Antibody loop replacements against an IraD/Gp25-like protein

The target was a bacterial protein containing an IraD/Gp25-like domain, and the sequence used may represent just one domain of it. The site comprised a helix near the N-terminus, the loop after it, and a strand and tail near the C-terminus.

Target: MVRQEQDVEEAIKIILLTRKGERPMRPEFGSDLHRLVFDPNDATSAGMAKRFVMEALARWEPRIEVTDVEAWADVADPGRLILSIHYQFLSTNSIRNLVFPYYVIPGEE

Starting antibody Fv: VH: QVQLVESGAEVKKPGSSVKVSCKASGGTFRQYGFSWVRQAPGQGPEWMGGIIPQAEITKYAPKFQGRVTITADDFAGTVYMELSSLRSEDTAMYYCAKFSSLGDPSELDVWGKGTTVTVSS VL: QSVLTQPPSVSAAPGQKVTISCSGSSSNIGAYSVSWYQQLPGTAPKLLIYDNDERPSGIPDRFSGSKSGTSATLGITGLQTGDEADYYCGTEDSRRRFYAVFGGGTKLTVL

Numbering runs sequentially along each chain. Antibody residues are marked VH or VL, and unmarked residues belong to the target. Every structure, gain, loss and tie described here was estimated by computation rather than measured. Each variant was built from and compared with the template, meaning the best design so far. The first template was the starting Fv, which the model could not place reliably on the target.

The first variant, VH Gln31→Glu in CDR-H1, was a better predicted binder. The antibody now took up a defined position, with VH Glu31 forming a salt bridge to Arg19 in the target's loop. Glutamate is about the size of glutamine, so the added charge was the likely cause. This variant became the template.

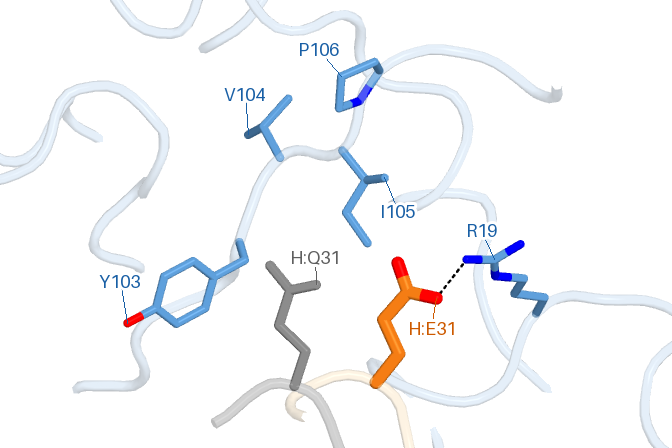
VH Gln31→Glu near Arg19 and Tyr103, with the old side chain gray, the new one orange and target residues blue. These views use one predicted model apiece and draw its polar contacts as dashes; only those that persist from model to model count as bonds in the text.

VH Arg30→Thr with VL Arg97→Asn scored far below the template. VH Arg30 had rested against Tyr103, while VL Arg97, in CDR-L3, had packed against Asp7 and made a salt bridge and a backbone hydrogen bond with it, despite the nearby positive Arg63. The variant had no dependable binding mode. Short, neutral asparagine cannot keep a salt bridge, though either replacement could have been responsible.

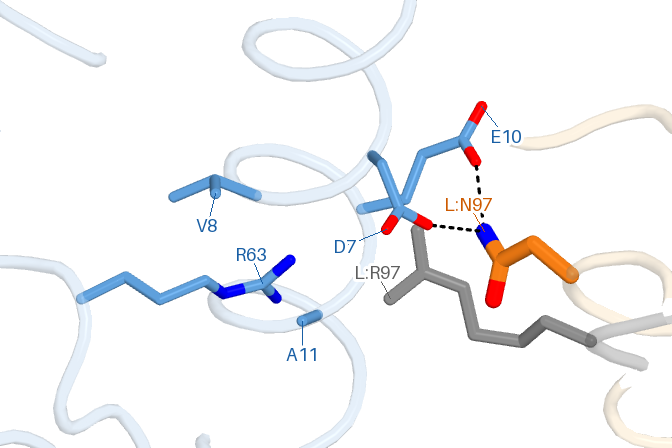
VL Arg97→Asn beside Asp7, Glu10 and Arg63.

Combining VH Arg30→Ser, VL Ser33→Asp and VL Arg97→Tyr was computed to be unfavorable. Both arginines were gone again, and an acid replaced a serine that had grazed Met25. Tyrosine offers bulk but no positive charge for Asp7, which may help explain why the placement became uncertain.

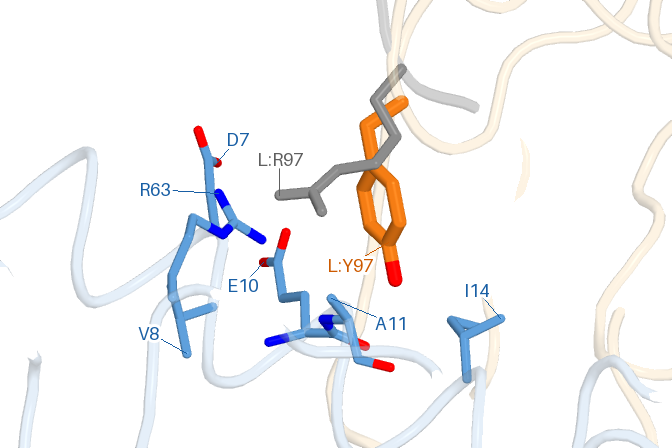
VL Arg97→Tyr with Asp7, Glu10, Ile14 and Arg63.

VL Glu92→Gln, in CDR-L3, scored about level with the template. The glutamate had only brushed Arg23, and the glutamine made no consistent contact, so this charge apparently contributed little. The template was kept.

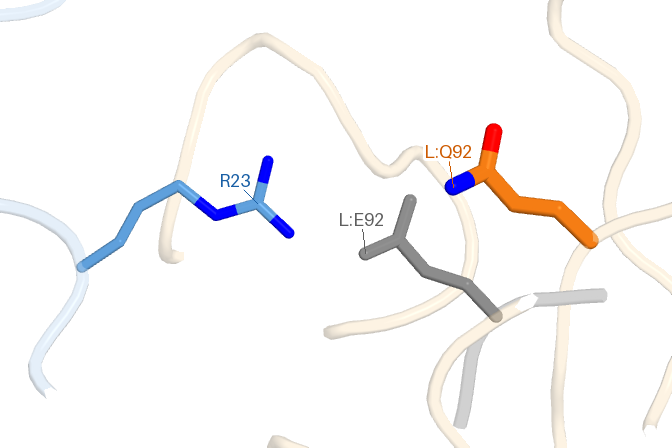
VL Glu92→Gln near Arg23.

A variant with VH Glu56→Asp, VH Leu102→Gly and VL Arg97→Gln was a poorer predicted binder. VH Glu56 had no regular partner, but VH Leu102, in CDR-H3, had packed against Leu17 on the helix. Glycine removed that hydrophobic side chain and glutamine removed the charge facing Asp7. Either loss might have left the complex as poorly defined as it was.

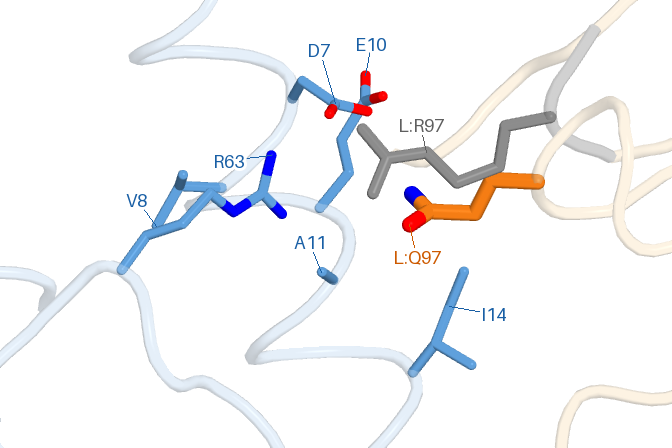
VL Arg97→Gln with Asp7, Glu10, Ile14 and Arg63.

VH Glu31→Val with VH Ala55→Tyr was far less likely to bind, by the model, and no clear arrangement emerged. Valine could not maintain the salt bridge to Arg19. VH Ala55, in CDR-H2, had sat against Lys13 and hydrogen-bonded to it through its own backbone, a close approach that a large ring might obstruct.

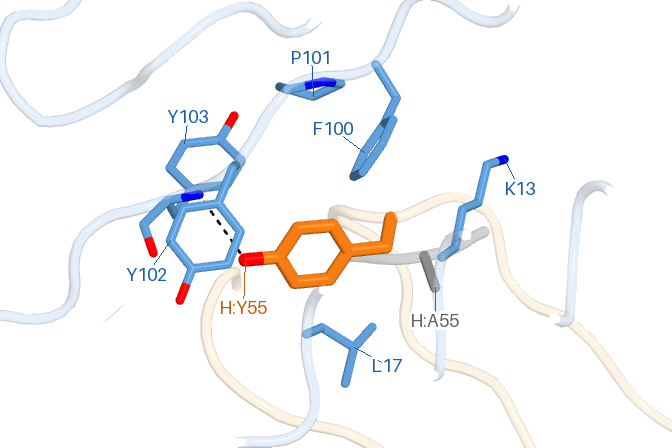
VH Ala55→Tyr among Lys13, Leu17, Phe100 and Tyr103.

Next came VH Ser101→Ile, VL Asn52→Trp and VL Arg97→Asn, together expected to reduce affinity sharply. VH Ser101 had lightly touched Glu22 and Arg23, and VL Asn52 had skimmed Met25. The variant put bulky hydrophobic groups at both spots and again gave up the Asp7 salt bridge. With its position unresolved, these effects could not be separated.

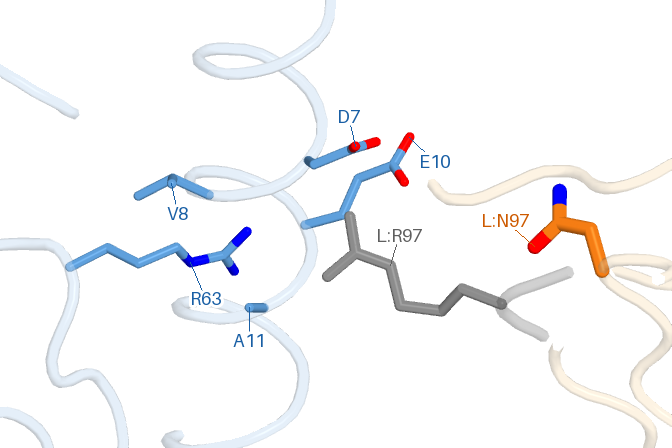
VL Arg97→Asn near Asp7 and Arg63, overlaid on the template's pose.

VH Ile52→Leu, VH Gly103→Arg and VL Ser33→Arg together scored well below the template, with no convincing fit. VH Ile52 had packed on Ile14, which VH Gly103 only just reached, and VL Ser33 had lain at the edge of Met25. Two new positive charges may have been ill suited to these hydrophobic partners and the arginine-rich loop.

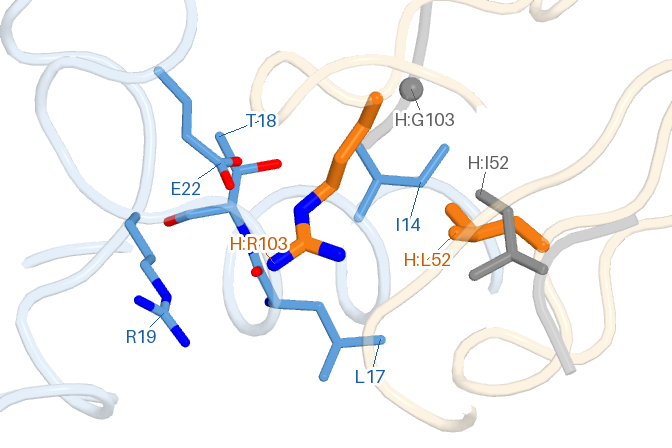
VH Gly103→Arg and VH Ile52→Leu near Ile14, Leu17 and Arg19, overlaid on the template's pose.

The combination of VH Phe99→Tyr, VH Leu102→Val and VL Glu54→Phe was computed to be favorable. VH residue 99 had no lasting contact in either form. VH Val102 kept Leu17 and added Thr18, while VL Phe54, in CDR-L2, lay against Pro24 and Met25, where glutamate had found no partner. An aromatic ring suits such nonpolar side chains, so it plausibly contributed.

Elsewhere, VL Asp51 gained a hydrogen bond to the Met25 backbone, VL Phe98 settled against Glu10 and Ile14, and VL Arg97 stopped packing on Asp7. All three replacements entered the template.

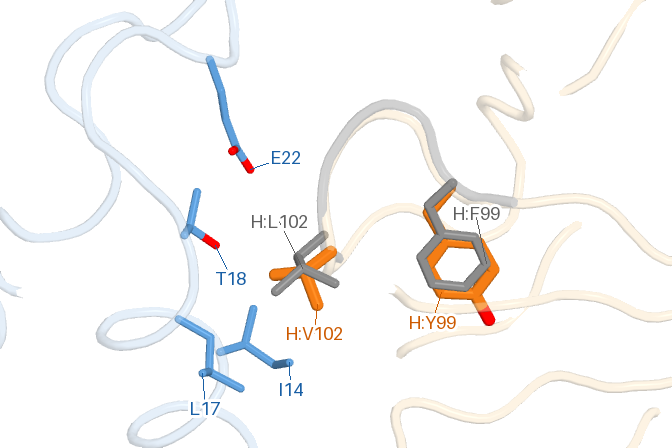
VH Leu102→Val and VH Phe99→Tyr with Ile14, Leu17, Thr18 and Glu22.

VH Ala55→Pro with VH Asp104→Ser made a much poorer predicted binder, which the model could not position with confidence. Proline constrains the backbone and may have disturbed the hydrogen bond to Lys13. The serine also removed a negative charge that had been in marginal contact with Arg23.

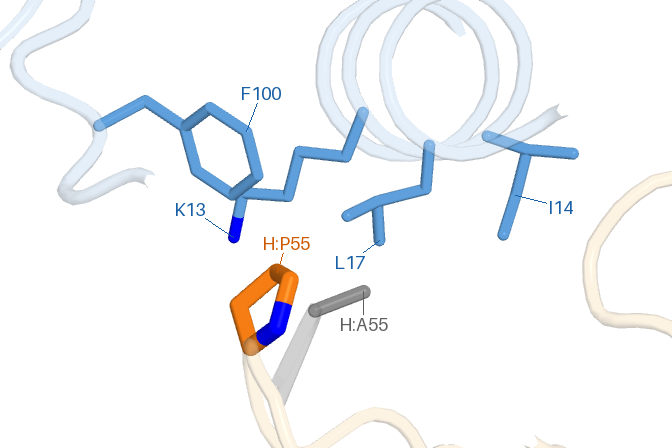
VH Ala55→Pro near Lys13, Ile14 and Leu17, overlaid on the template's pose.

Making VH Ala55→Leu, VH Ser101→Arg and VL Phe98→Met together was expected to reduce affinity greatly, and left the binding mode uncertain. In this template, VH Ser101 nestled against Glu22 and Arg23 and hydrogen-bonded to both, so arginine may have crowded the spot or repelled Arg23. Leucine added bulk beside Lys13, and methionine removed the ring covering Glu10 and Ile14.

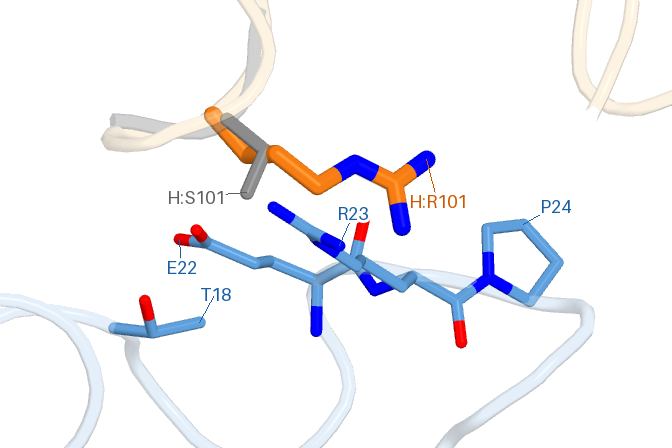
VH Ser101→Arg beside Glu22 and Arg23, overlaid on the template's pose.

VH Glu31→Tyr, VH Ile57→His and VH Val102→Asn were jointly computed to be strongly unfavorable. Tyrosine removed the charge paired with Arg19. VH Ile57 had packed on Glu10 and Ile14, and VH Val102 on Leu17 and Thr18. Their more polar successors probably matched the helix's hydrophobic face less well, although no trustworthy structure was obtained.

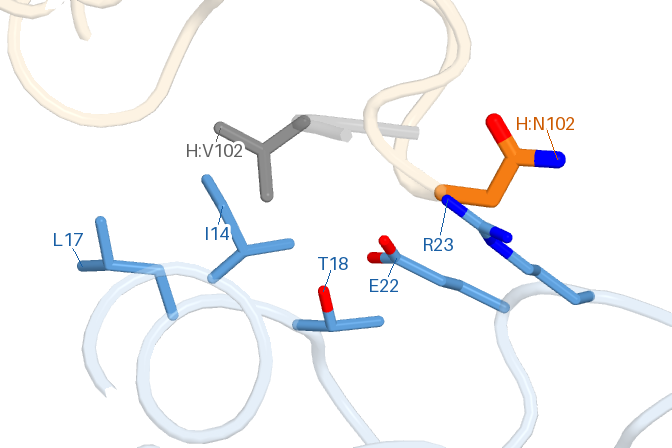
VH Val102→Asn near Ile14, Leu17 and Thr18, overlaid on the template's pose.

With VH Arg30→Ser and VL Phe54→Glu, the design fell far below the template in score. The serine still touched Tyr103, but the restored glutamate lost Pro24 and Met25. VH Ser101 also lost its packing on Glu22 and its hydrogen bond to Arg23, and VL Asp51 its bond to Met25. This pattern suggested that VL Phe54 helped hold the loop against the antibody, though the serine's role was not isolated.

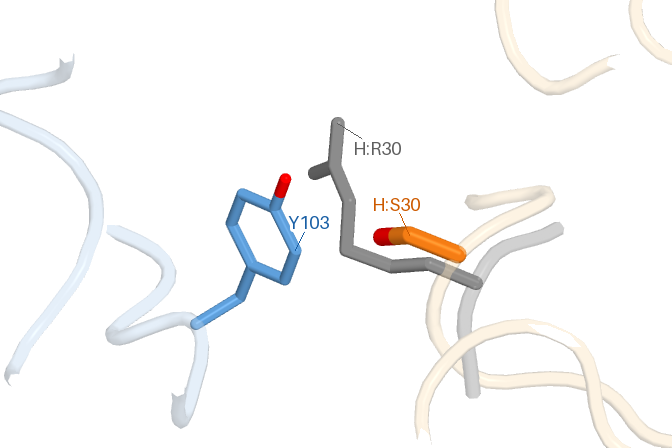
VH Arg30→Ser beside Tyr103.

VH Thr28→Arg with VH Arg30→Val, both in CDR-H1, was more likely to bind, by the model. The threonine had made no sustained contact. The longer arginine reached the target's strand and tail, hydrogen-bonding to the backbone of Tyr103 and Ile105 and packing on Pro106, which may have outweighed its proximity to the positive Arg19. VH Val30 kept the Tyr103 contact, so that did not require arginine. Both replacements were carried forward.

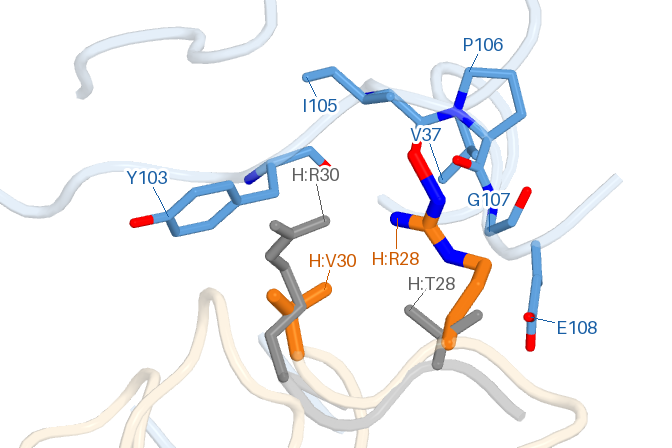
VH Thr28→Arg and VH Arg30→Val with Val37, Tyr103, Ile105 and Pro106.

Restoring two starting residues, through VH Arg28→Thr and VH Val102→Leu, produced a far poorer predicted binder. Threonine lost the arginine's contacts with the strand and tail, and leucine held Leu17 but not Thr18. VH Gly103 gained a backbone hydrogen bond to Arg23, but VH Ser101 lost its own bond to that residue and VH Ile52 left Ile14. The result supported VH Arg28 and VH Val102 as a pair, without dividing the credit.

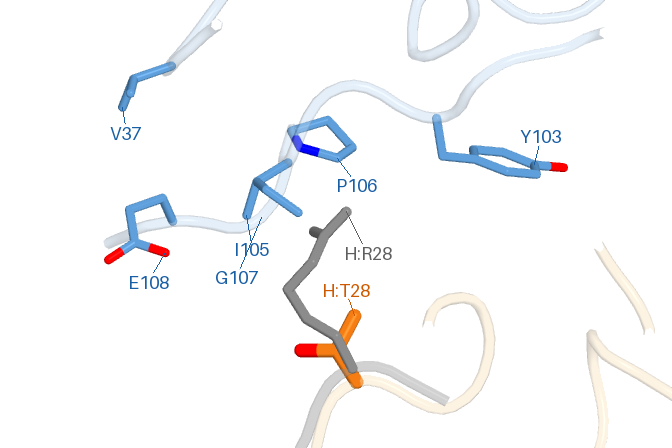
VH Arg28→Thr near Tyr103, Ile105 and Pro106.

VH Gly103→Leu with VL Asp51→Glu was expected to enhance affinity. Where glycine had only skirted Ile14 and Arg23, leucine packed against both and against Phe29. Given the earlier arginine variant, this spot seemed to accept bulk if it was nonpolar. VL Glu51, one carbon longer than aspartate, kept the packing and backbone hydrogen bond at Met25, added packing on Arg23 and Pro24, and formed a salt bridge with Arg23.

VH Glu107 also paired with Arg23, VH Val102 traded Thr18 for Ile14, VH Ile52 lost Ile14, and VL Arg97 no longer lay near Arg63. Both replacements were kept.

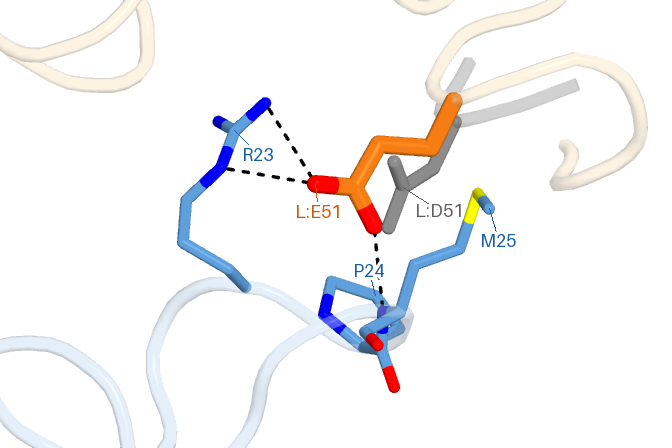
VL Asp51→Glu with Arg23, Pro24 and Met25.

That variant was the best overall, a far better predicted binder than the starting Fv, with a confidently modelled interface. It carried VH Arg28, Val30, Glu31, Tyr99, Val102 and Leu103, along with VL Glu51 and Phe54.

Final Fv: VH: QVQLVESGAEVKKPGSSVKVSCKASGGRFVEYGFSWVRQAPGQGPEWMGGIIPQAEITKYAPKFQGRVTITADDFAGTVYMELSSLRSEDTAMYYCAKYSSVLDPSELDVWGKGTTVTVSS VL: QSVLTQPPSVSAAPGQKVTISCSGSSSNIGAYSVSWYQQLPGTAPKLLIYENDFRPSGIPDRFSGSKSGTSATLGITGLQTGDEADYYCGTEDSRRRFYAVFGGGTKLTVL

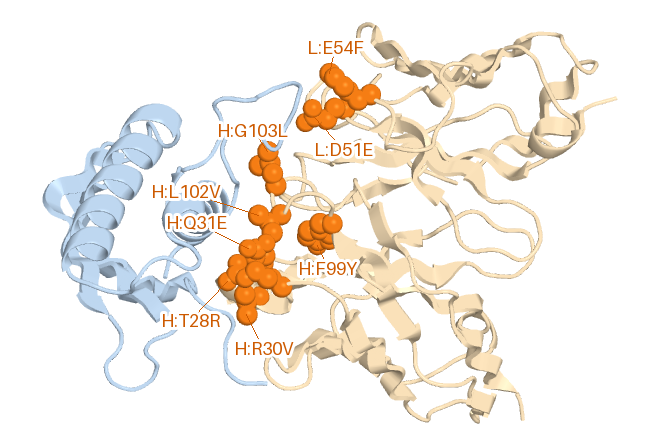
The final complex, with the target pale blue, the antibody pale orange and side chains that differ from the start as orange spheres.

Against this target, the predictions favored acids facing the loop's arginines, with VH Glu31 at Arg19, and VL Glu51 and VH Glu107 at Arg23. Only VH Glu31 was tested alone. They also favored aliphatic side chains at VH 57, 102 and 103 to cover Ile14, Leu17 and Phe29, and an aromatic at VL 54 over Pro24 and Met25. At the strand and tail, they favored a long hydrogen-bond donor, VH Arg28, which bonded to the Tyr103 backbone and packed on Val37 and Pro106. VH Gln54 against Leu17, Phe100 and Tyr103, VH Lys59 paired with Glu10, and VL Tyr50 on Pro24 also contributed contacts but were never varied.

The same predictions favored keeping VH Ala55 and VH Ser101 small, and avoiding glycine or a polar residue at VH 102, arginine at VH 103, and loss of the charge at VH 31, though most of this evidence came from combined replacements. VL Arg97 remained ambiguous: every variant replacing it scored lower, but none changed it alone, and in the final model it had left Asp7 and sat near the like-charged Arg3.